# A minibinder against an HPr kinase/phosphorylase domain

The surface we are looking at lay across two helices and their neighbouring loops, where leucines and small residues formed a nonpolar patch rimmed by charged, mostly basic, side chains. It belonged to an HPr kinase/phosphorylase C-terminal domain-containing protein from unclassified Elusimicrobiota.

The target sequence: MKKSPAAFPGIFTLHIAGYKLGFESRSKNILSVLKGRYGRFIAKGGADCRFDVSETKGRQTPFKPAVSIDGTCLEIKRGDFKASIDVRTKAGTLKAAANEQCLDAFLRSFLSFLLIRSGGFMLHSAGLVKNGKAYIFPGKSGAGKSTLSKLAASAGAEVISDEINLLKFEKGSFRAYGSPFWGEMRADGRPGSWPLGGIYLLGKAKVNKVSAVAGGEALKLQLRCLVNFDKTPGAAERVLKNASSLLAKAKFERFDFSKANADFLNLI

The starting minibinder, 74 residues long: MSEESKKFKKYLFRVLLRLVEKYFKKGEDSEEVQKIFDKGFVYYLRIVYTFRENHDLEKAKKILDEFEKFVDSI

Predicted complex (target, then binder):
Amino acid sequence: MKKSPAAFPGIFTLHIAGYKLGFESRSKNILSVLKGRYGRFIAKGGADCRFDVSETKGRQTPFKPAVSIDGTCLEIKRGDFKASIDVRTKAGTLKAAANEQCLDAFLRSFLSFLLIRSGGFMLHSAGLVKNGKAYIFPGKSGAGKSTLSKLAASAGAEVISDEINLLKFEKGSFRAYGSPFWGEMRADGRPGSWPLGGIYLLGKAKVNKVSAVAGGEALKLQLRCLVNFDKTPGAAERVLKNASSLLAKAKFERFDFSKANADFLNLI
Amino acid sequence: MSEESKKFKKYLFRVLLRLVEKYFKKGEDSEEVQKIFDKGFVYYLRIVYTFRENHDLEKAKKILDEFEKFVDSI
Repeated sequence: MKKSPAAFPGIFTLHIAGYKLGFESRSKNILSVLKGRYGRFIAKGGADCRFDVSETKGRQTPFKPAVSIDGTCLEIKRGDFKASIDVRTKAGTLKAAANEQCLDAFLRSFLSFLLIRSGGFMLHSAGLVKNGKAYIFPGKSGAGKSTLSKLAASAGAEVISDEINLLKFEKGSFRAYGSPFWGEMRADGRPGSWPLGGIYLLGKAKVNKVSAVAGGEALKLQLRCLVNFDKTPGAAERVLKNASSLLAKAKFERFDFSKANADFLNLI
Repeated sequence: MSEESKKFKKYLFRVLLRLVEKYFKKGEDSEEVQKIFDKGFVYYLRIVYTFRENHDLEKAKKILDEFEKFVDSI
């Protein structure tokens, strides 16, 4: 069977979580920021959607992007960027400030929208690879995500991200994808994906322990750790459907770990 | 599972959905909104425990009525 050619051949493309995002710009500044920040995720072979990018000035406030949908047109905006894309034609525009923080906010917003529509999530979490499987540790700020990630990395474990992990539902199961979104470690995960091995509700303790967790508590944590800006009709139902699917198909446990060393890796 | 239990679970899902819709709409980063959401989830956990662990559908239905009143008051 022939594969269909890319909708937008020959443009600068980022390939994140299976999405090929194309960018055309007269601004050397914006392309330089994208190439510098997301270089590990640059791909050849064209893109599945395209943004005509122009440079603008603006402020990050309000910090949370607003999402709206009118027919087939998706709009995502805040004070320093405005993105608009027709989901049928896959063509749109992006007006953005030429800095990492602005472009990162756009990408997080757009990818979260896409992941949720694909049955997945973008989660505030730590993510590790062990024995070819991904283990995700959702937790609020201050729960120990970066501490756990740094200890794991120093013990030789592969860290996907210490801040933002990307889950996608594919062919009946969940996978975690390499993430360019990081916190204190300032390190990209490698491109690619791994089957999901488990979800661990993160806690700090003196003694490493894995314990049972109620399904309702696991559901609440997913909702609290979700990176989502889509408040349009139907969005909450999609999120709950995806969260229920993840709860049914993945192993959820409470994971209390000591920050003294990396011995918690033996519990995985 | 009885038809009554299936209808109960469906109704519980619809009430939970309304809570989540209000949580997203009001702004999930607000500490005030988070406290309201946490209160709603206490109802949800009580309902699920009563239904699954105590096998008491009639009590679970009563708590669900309270949950719905709470959600609608937000």

Every structure and outcome here was computed, not measured.

At the start, the binder's first helix lay over target A236, E237, V239 and L240, and its second ran along target G216, L219, K220, L223 and R224. The loop between them reached target K64 and K231. Each trial mutated the best design so far, which I'll call the template.

## The nonpolar patch

Trial 1 engineered F24Y+F41Y into the template and greatly loosened predicted binding. Binder F24 had rested on target A236 and V239, and binder F41 on target L219, K220 and L223. The variant could not be placed reliably, perhaps because hydroxyls are costly to bury against nonpolar surfaces.

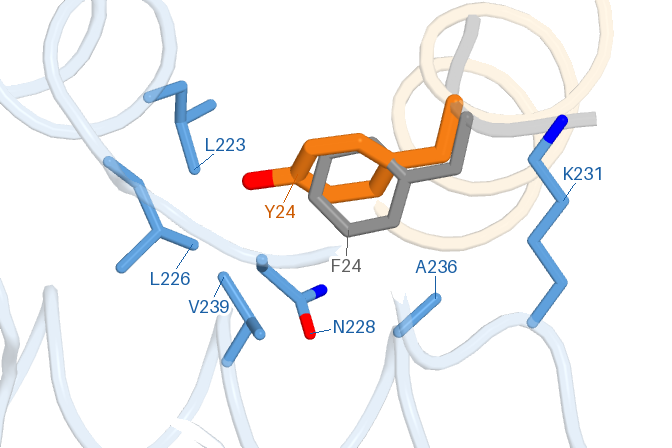
F24Y near target A236 and V239, with the old side chain gray, the new one orange and target residues blue. The close-ups each come from a single predicted structure, whose polar contacts are dashed; the discussion ignores those that don't recur across predictions.

With the template as baseline, Y23I+Y44I lowered predicted affinity in trial 2. Binder Y23 had grazed target L223 and R224, while binder Y44 had covered target G216 and L219. Neither isoleucine held a steady contact, possibly for lack of reach. Binder V20 picked up target A236, but the salt bridge from binder E28 to target K231 disappeared.

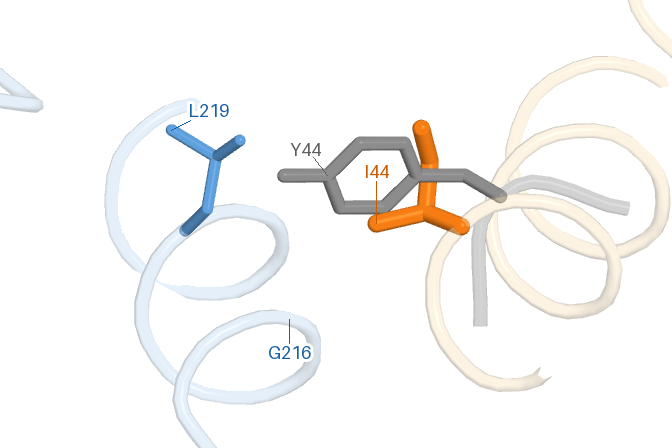
Y44I beside target G216 and L219.

In trial 3, L16F+L17M fell far short of the template in the predictions. Both binder leucines had met target L240, with L17 also touching target A236 and E237. No dependable binding mode remained. Both replacements were hydrophobic, so shape probably mattered too.

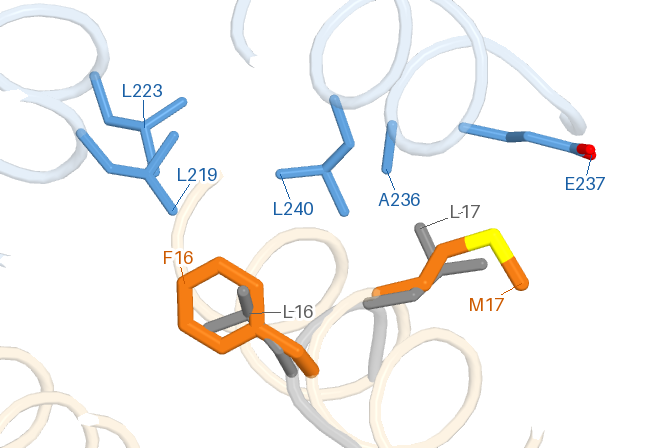
L16F+L17M with target A236, E237 and L240.

## The basic pair facing the second helix

Trial 4's variant, V20T+D38E, was modelled as a much weaker binder. Binder V20 had brushed target L223 and A236, and binder D38 had formed salt bridges with target K220 and R224. The variant's position was too uncertain for contacts to explain the loss.

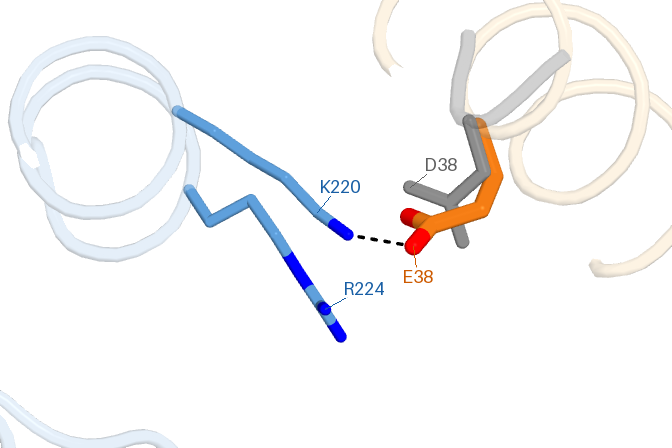
D38E beside target K220 and R224.

In trial 5, E21A+D38E was expected to bind less tightly than the template. Binder E38 kept both salt bridges, but binder A21 only skimmed target P233 and A236, where the glutamate had leaned on A236. Binder V20 and F24 gained packing, while binder E28 lost its bridge. Since D38E appeared in both trials, the steeper fall in trial 4 hinted that V20T was poorly tolerated.

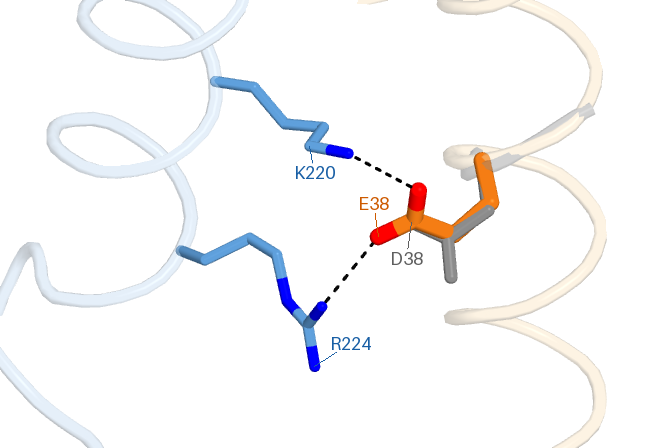
D38E again, with target K220 and R224.

Built into the template in trial 6, D38Y+Y44Q sharply weakened predicted binding. It removed the charge facing target K220 and R224 and the ring covering target G216 and L219. No trustworthy placement emerged, and either loss could have been responsible.

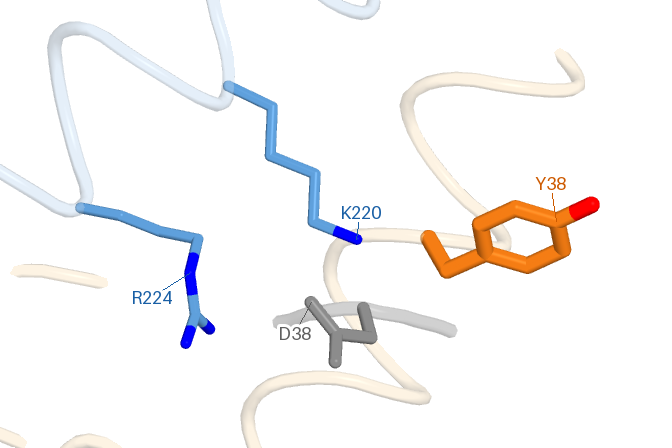
D38Y next to target K220 and R224.

## Around target L240

In trial 7, L16H+L17E took predicted affinity far below the template's. Polar side chains replaced the two binder leucines on target L240, and the complex became uncertain. Lost hydrophobic packing was a plausible cause, as was putting a negative charge beside target E237.

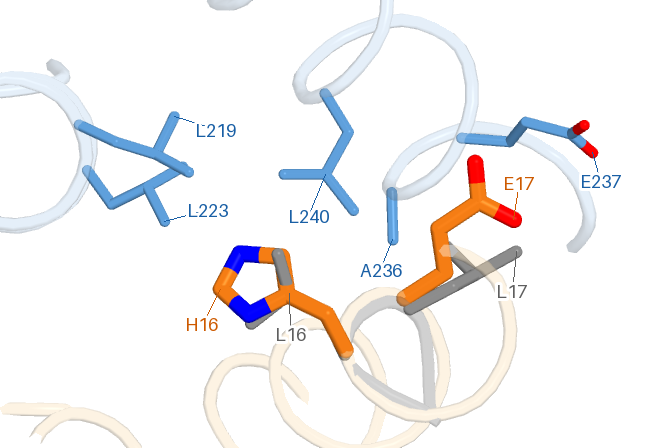
L16H+L17E laid onto the template's pose, near target A236, E237 and L240.

Trial 8's pair, L16V+E28V, was predicted to underperform the template. Binder V16 still reached target L240, but binder V28 offered nothing in place of the bridge to target K231. Further away, binder F37 and D38 lost their hold on target R224, and binder L45 left target G216, suggesting that the disturbance had spread to the second helix.

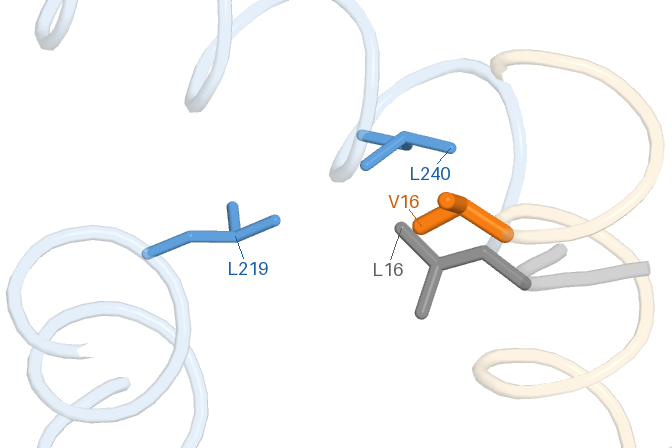
L16V with target L219 and L240.

## Along the two binding helices

In trial 9, L45M+D72N behaved as an improved binder in the predictions. Binder L45 had touched only target G216, whereas the longer, flexible methionine also reached target E217. Binder position 72, on the third helix, made no steady contact before or after. That made methionine the likelier contributor, though it was never tested alone. Both mutations were carried into the new template.

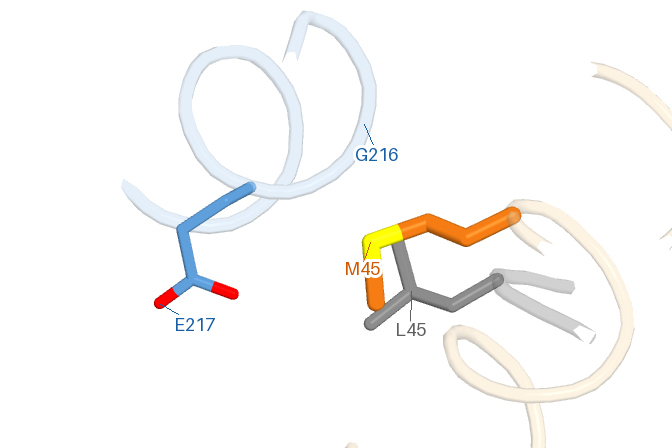
L45M beside target G216 and E217.

Trial 10's F13N+F37Y was expected to bind far less tightly than this template. Binder F13 had spanned target E237, L240 and K241, and asparagine held none of them. Binder F37 had met target K220, L223 and R224, and tyrosine kept only L223. Binder E28 also lost its bridge, and new packing of binder V20 against target L240 apparently could not compensate.

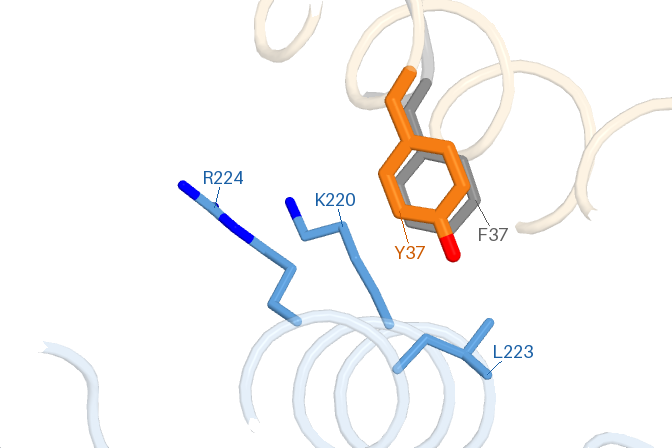
F37Y with target K220, L223 and R224.

Introduced in trial 11, E21Q+D38N greatly loosened modelled binding. Binder position 21 went from grazing target A236 to resting on target P233. Binder N38 only brushed target K220 and R224, and binder Q34 lost its packing against that arginine. Asparagine is about the size of aspartate, so the missing charge was a likely cause.

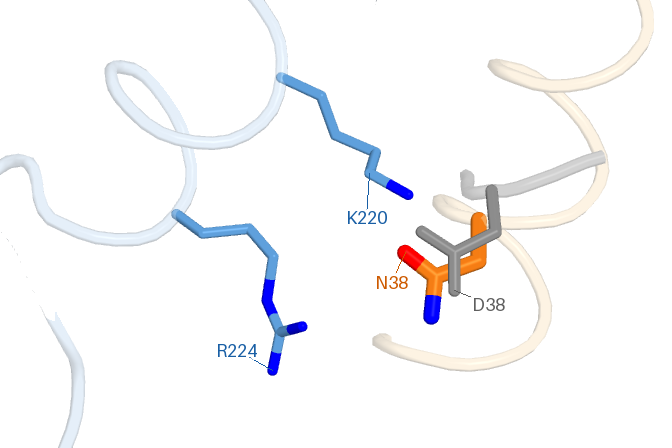
D38N beside target K220 and R224.

Against the same baseline, L17R+D38L steeply lowered computed affinity in trial 12. A charge replaced the binder leucine on target A236, E237 and L240, and a leucine replaced the acid on target K220 and R224. Both seemed chemically mismatched, and no reliable arrangement was found.

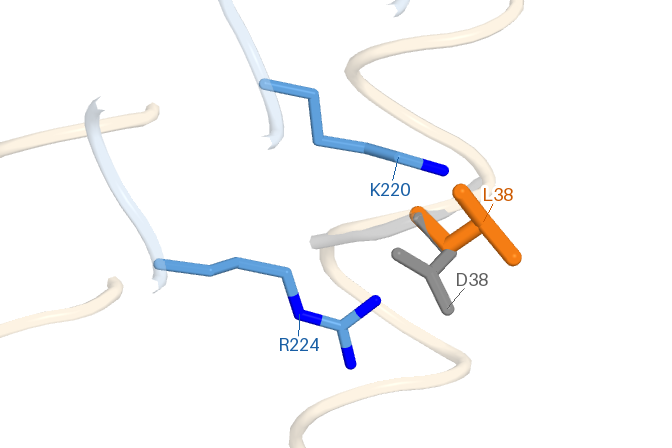
D38L laid onto the template's pose, beside target K220 and R224.

In trial 13, L17M+F41D was predicted to trail the template by a wide margin. Binder F41 had covered target G216, L219, K220 and L223, and the variant had no well-defined position. Burying aspartate there would probably be costly, although L17M, which altered the packing partner of target L240, had also featured in trial 3's loss.

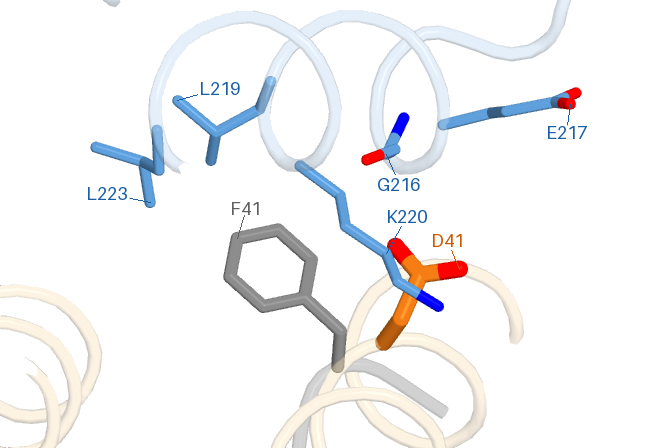
F41D among target G216, L219, K220 and L223.

## The binder's aromatic side chains

Trial 14's F13L+Y23F came out as a much poorer predicted binder. Binder L13 lost the ring's contacts with target E237, L240 and K241, while binder F23, like the tyrosine before it, only grazed target L223. The binder shifted and its E28 bridge broke. Hydrophobicity alone seemed insufficient at position 13.

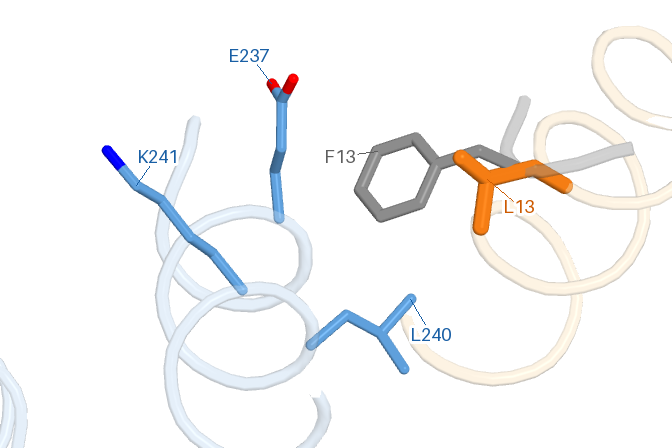
F13L near target E237, L240 and K241.

In trial 15, F24V+Y44W was expected to bind much less tightly than the template. Binder V24 gave up packing against target A236 and V239 for glancing contacts, and binder W44 traded target L219 for G216. Binder L16, V20 and Y23 gained packing, but both loop salt bridges vanished and binder F13 lost target K241. The smaller and larger side chains may have changed how the helices sat.

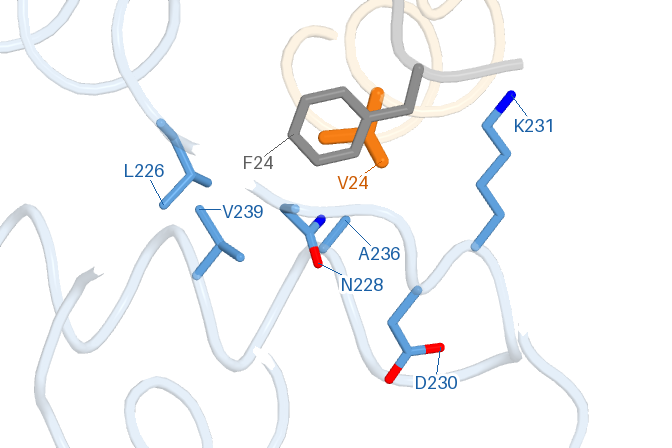
F24V near target N228, K231, A236 and V239.

Engineered into the template in trial 16, F13W+Q34I tightened predicted binding. Binder W13 kept target L240 and K241, though not E237. Binder I34 gave up glutamine's hydrogen bond to target R224 but still lay against it. The contacts alone did not explain the gain; either side chain may have buried more nonpolar surface. Both mutations joined the template.

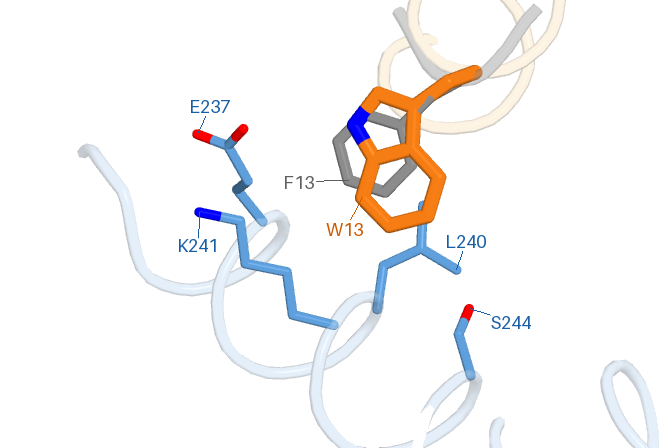
F13W with target E237, L240, K241 and S244.

In trial 17, K10D+F37L kept predicted affinity near the template's. Binder position 10 had no steady contact either way, and binder L37 retained target K220, L223 and R224, suggesting that a ring was unnecessary there. Binder V20 and F24 gained packing, while target K231 lost its backbone hydrogen bond with binder F24 and its bridge with binder E28. Neither mutation was kept.

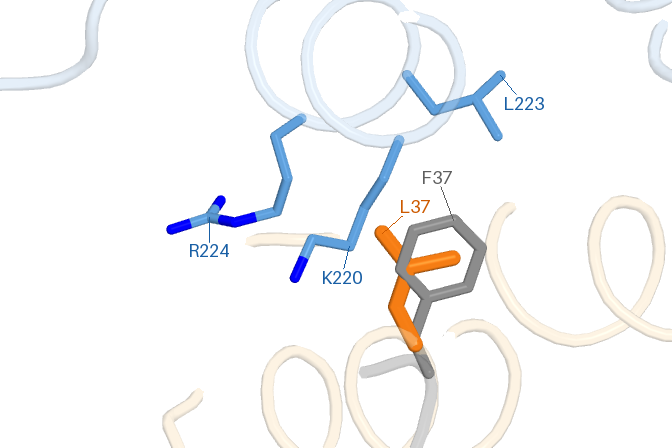
F37L with target K220, L223 and R224.

## The whole interface

The best design came from trial 16. It carried F13W+Q34I+L45M+D72N and was predicted to bind far better than the starting design.

Its sequence: MSEESKKFKKYLWRVLLRLVEKYFKKGEDSEEVIKIFDKGFVYYMRIVYTFRENHDLEKAKKILDEFEKFVNSI

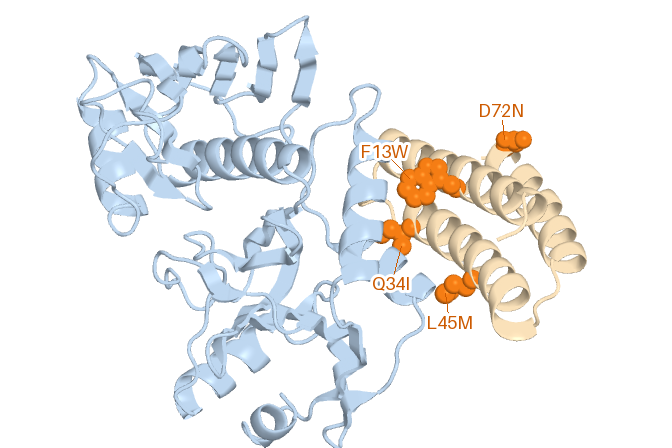
The final complex, with the target pale blue, the binder pale orange and the side chains of F13W+Q34I+L45M+D72N as orange spheres.

So what did this target want? Mutations always came in pairs, so each preference is an inference. On the binder's first helix, the predictions favored a large aromatic at 13 over target L240 and K241, leucines at 16 and 17, and phenylalanine at 24 against target A236 and V239.

On the second helix, they favored phenylalanine at 41 and tyrosine at 44 around target L219, with isoleucine at 34 and methionine at 45 towards either end. Position 37 accepted phenylalanine or leucine. Aspartate at 38, facing target K220 and R224, looked like the charge most worth keeping, whereas the bridge from binder E28 could be lost without a net cost in one variant.

The predictions disfavored designs that put polar groups on the nonpolar patch, shrank the binder's rings at 13, 24 or 44, or left the target's basic pair without an acidic partner.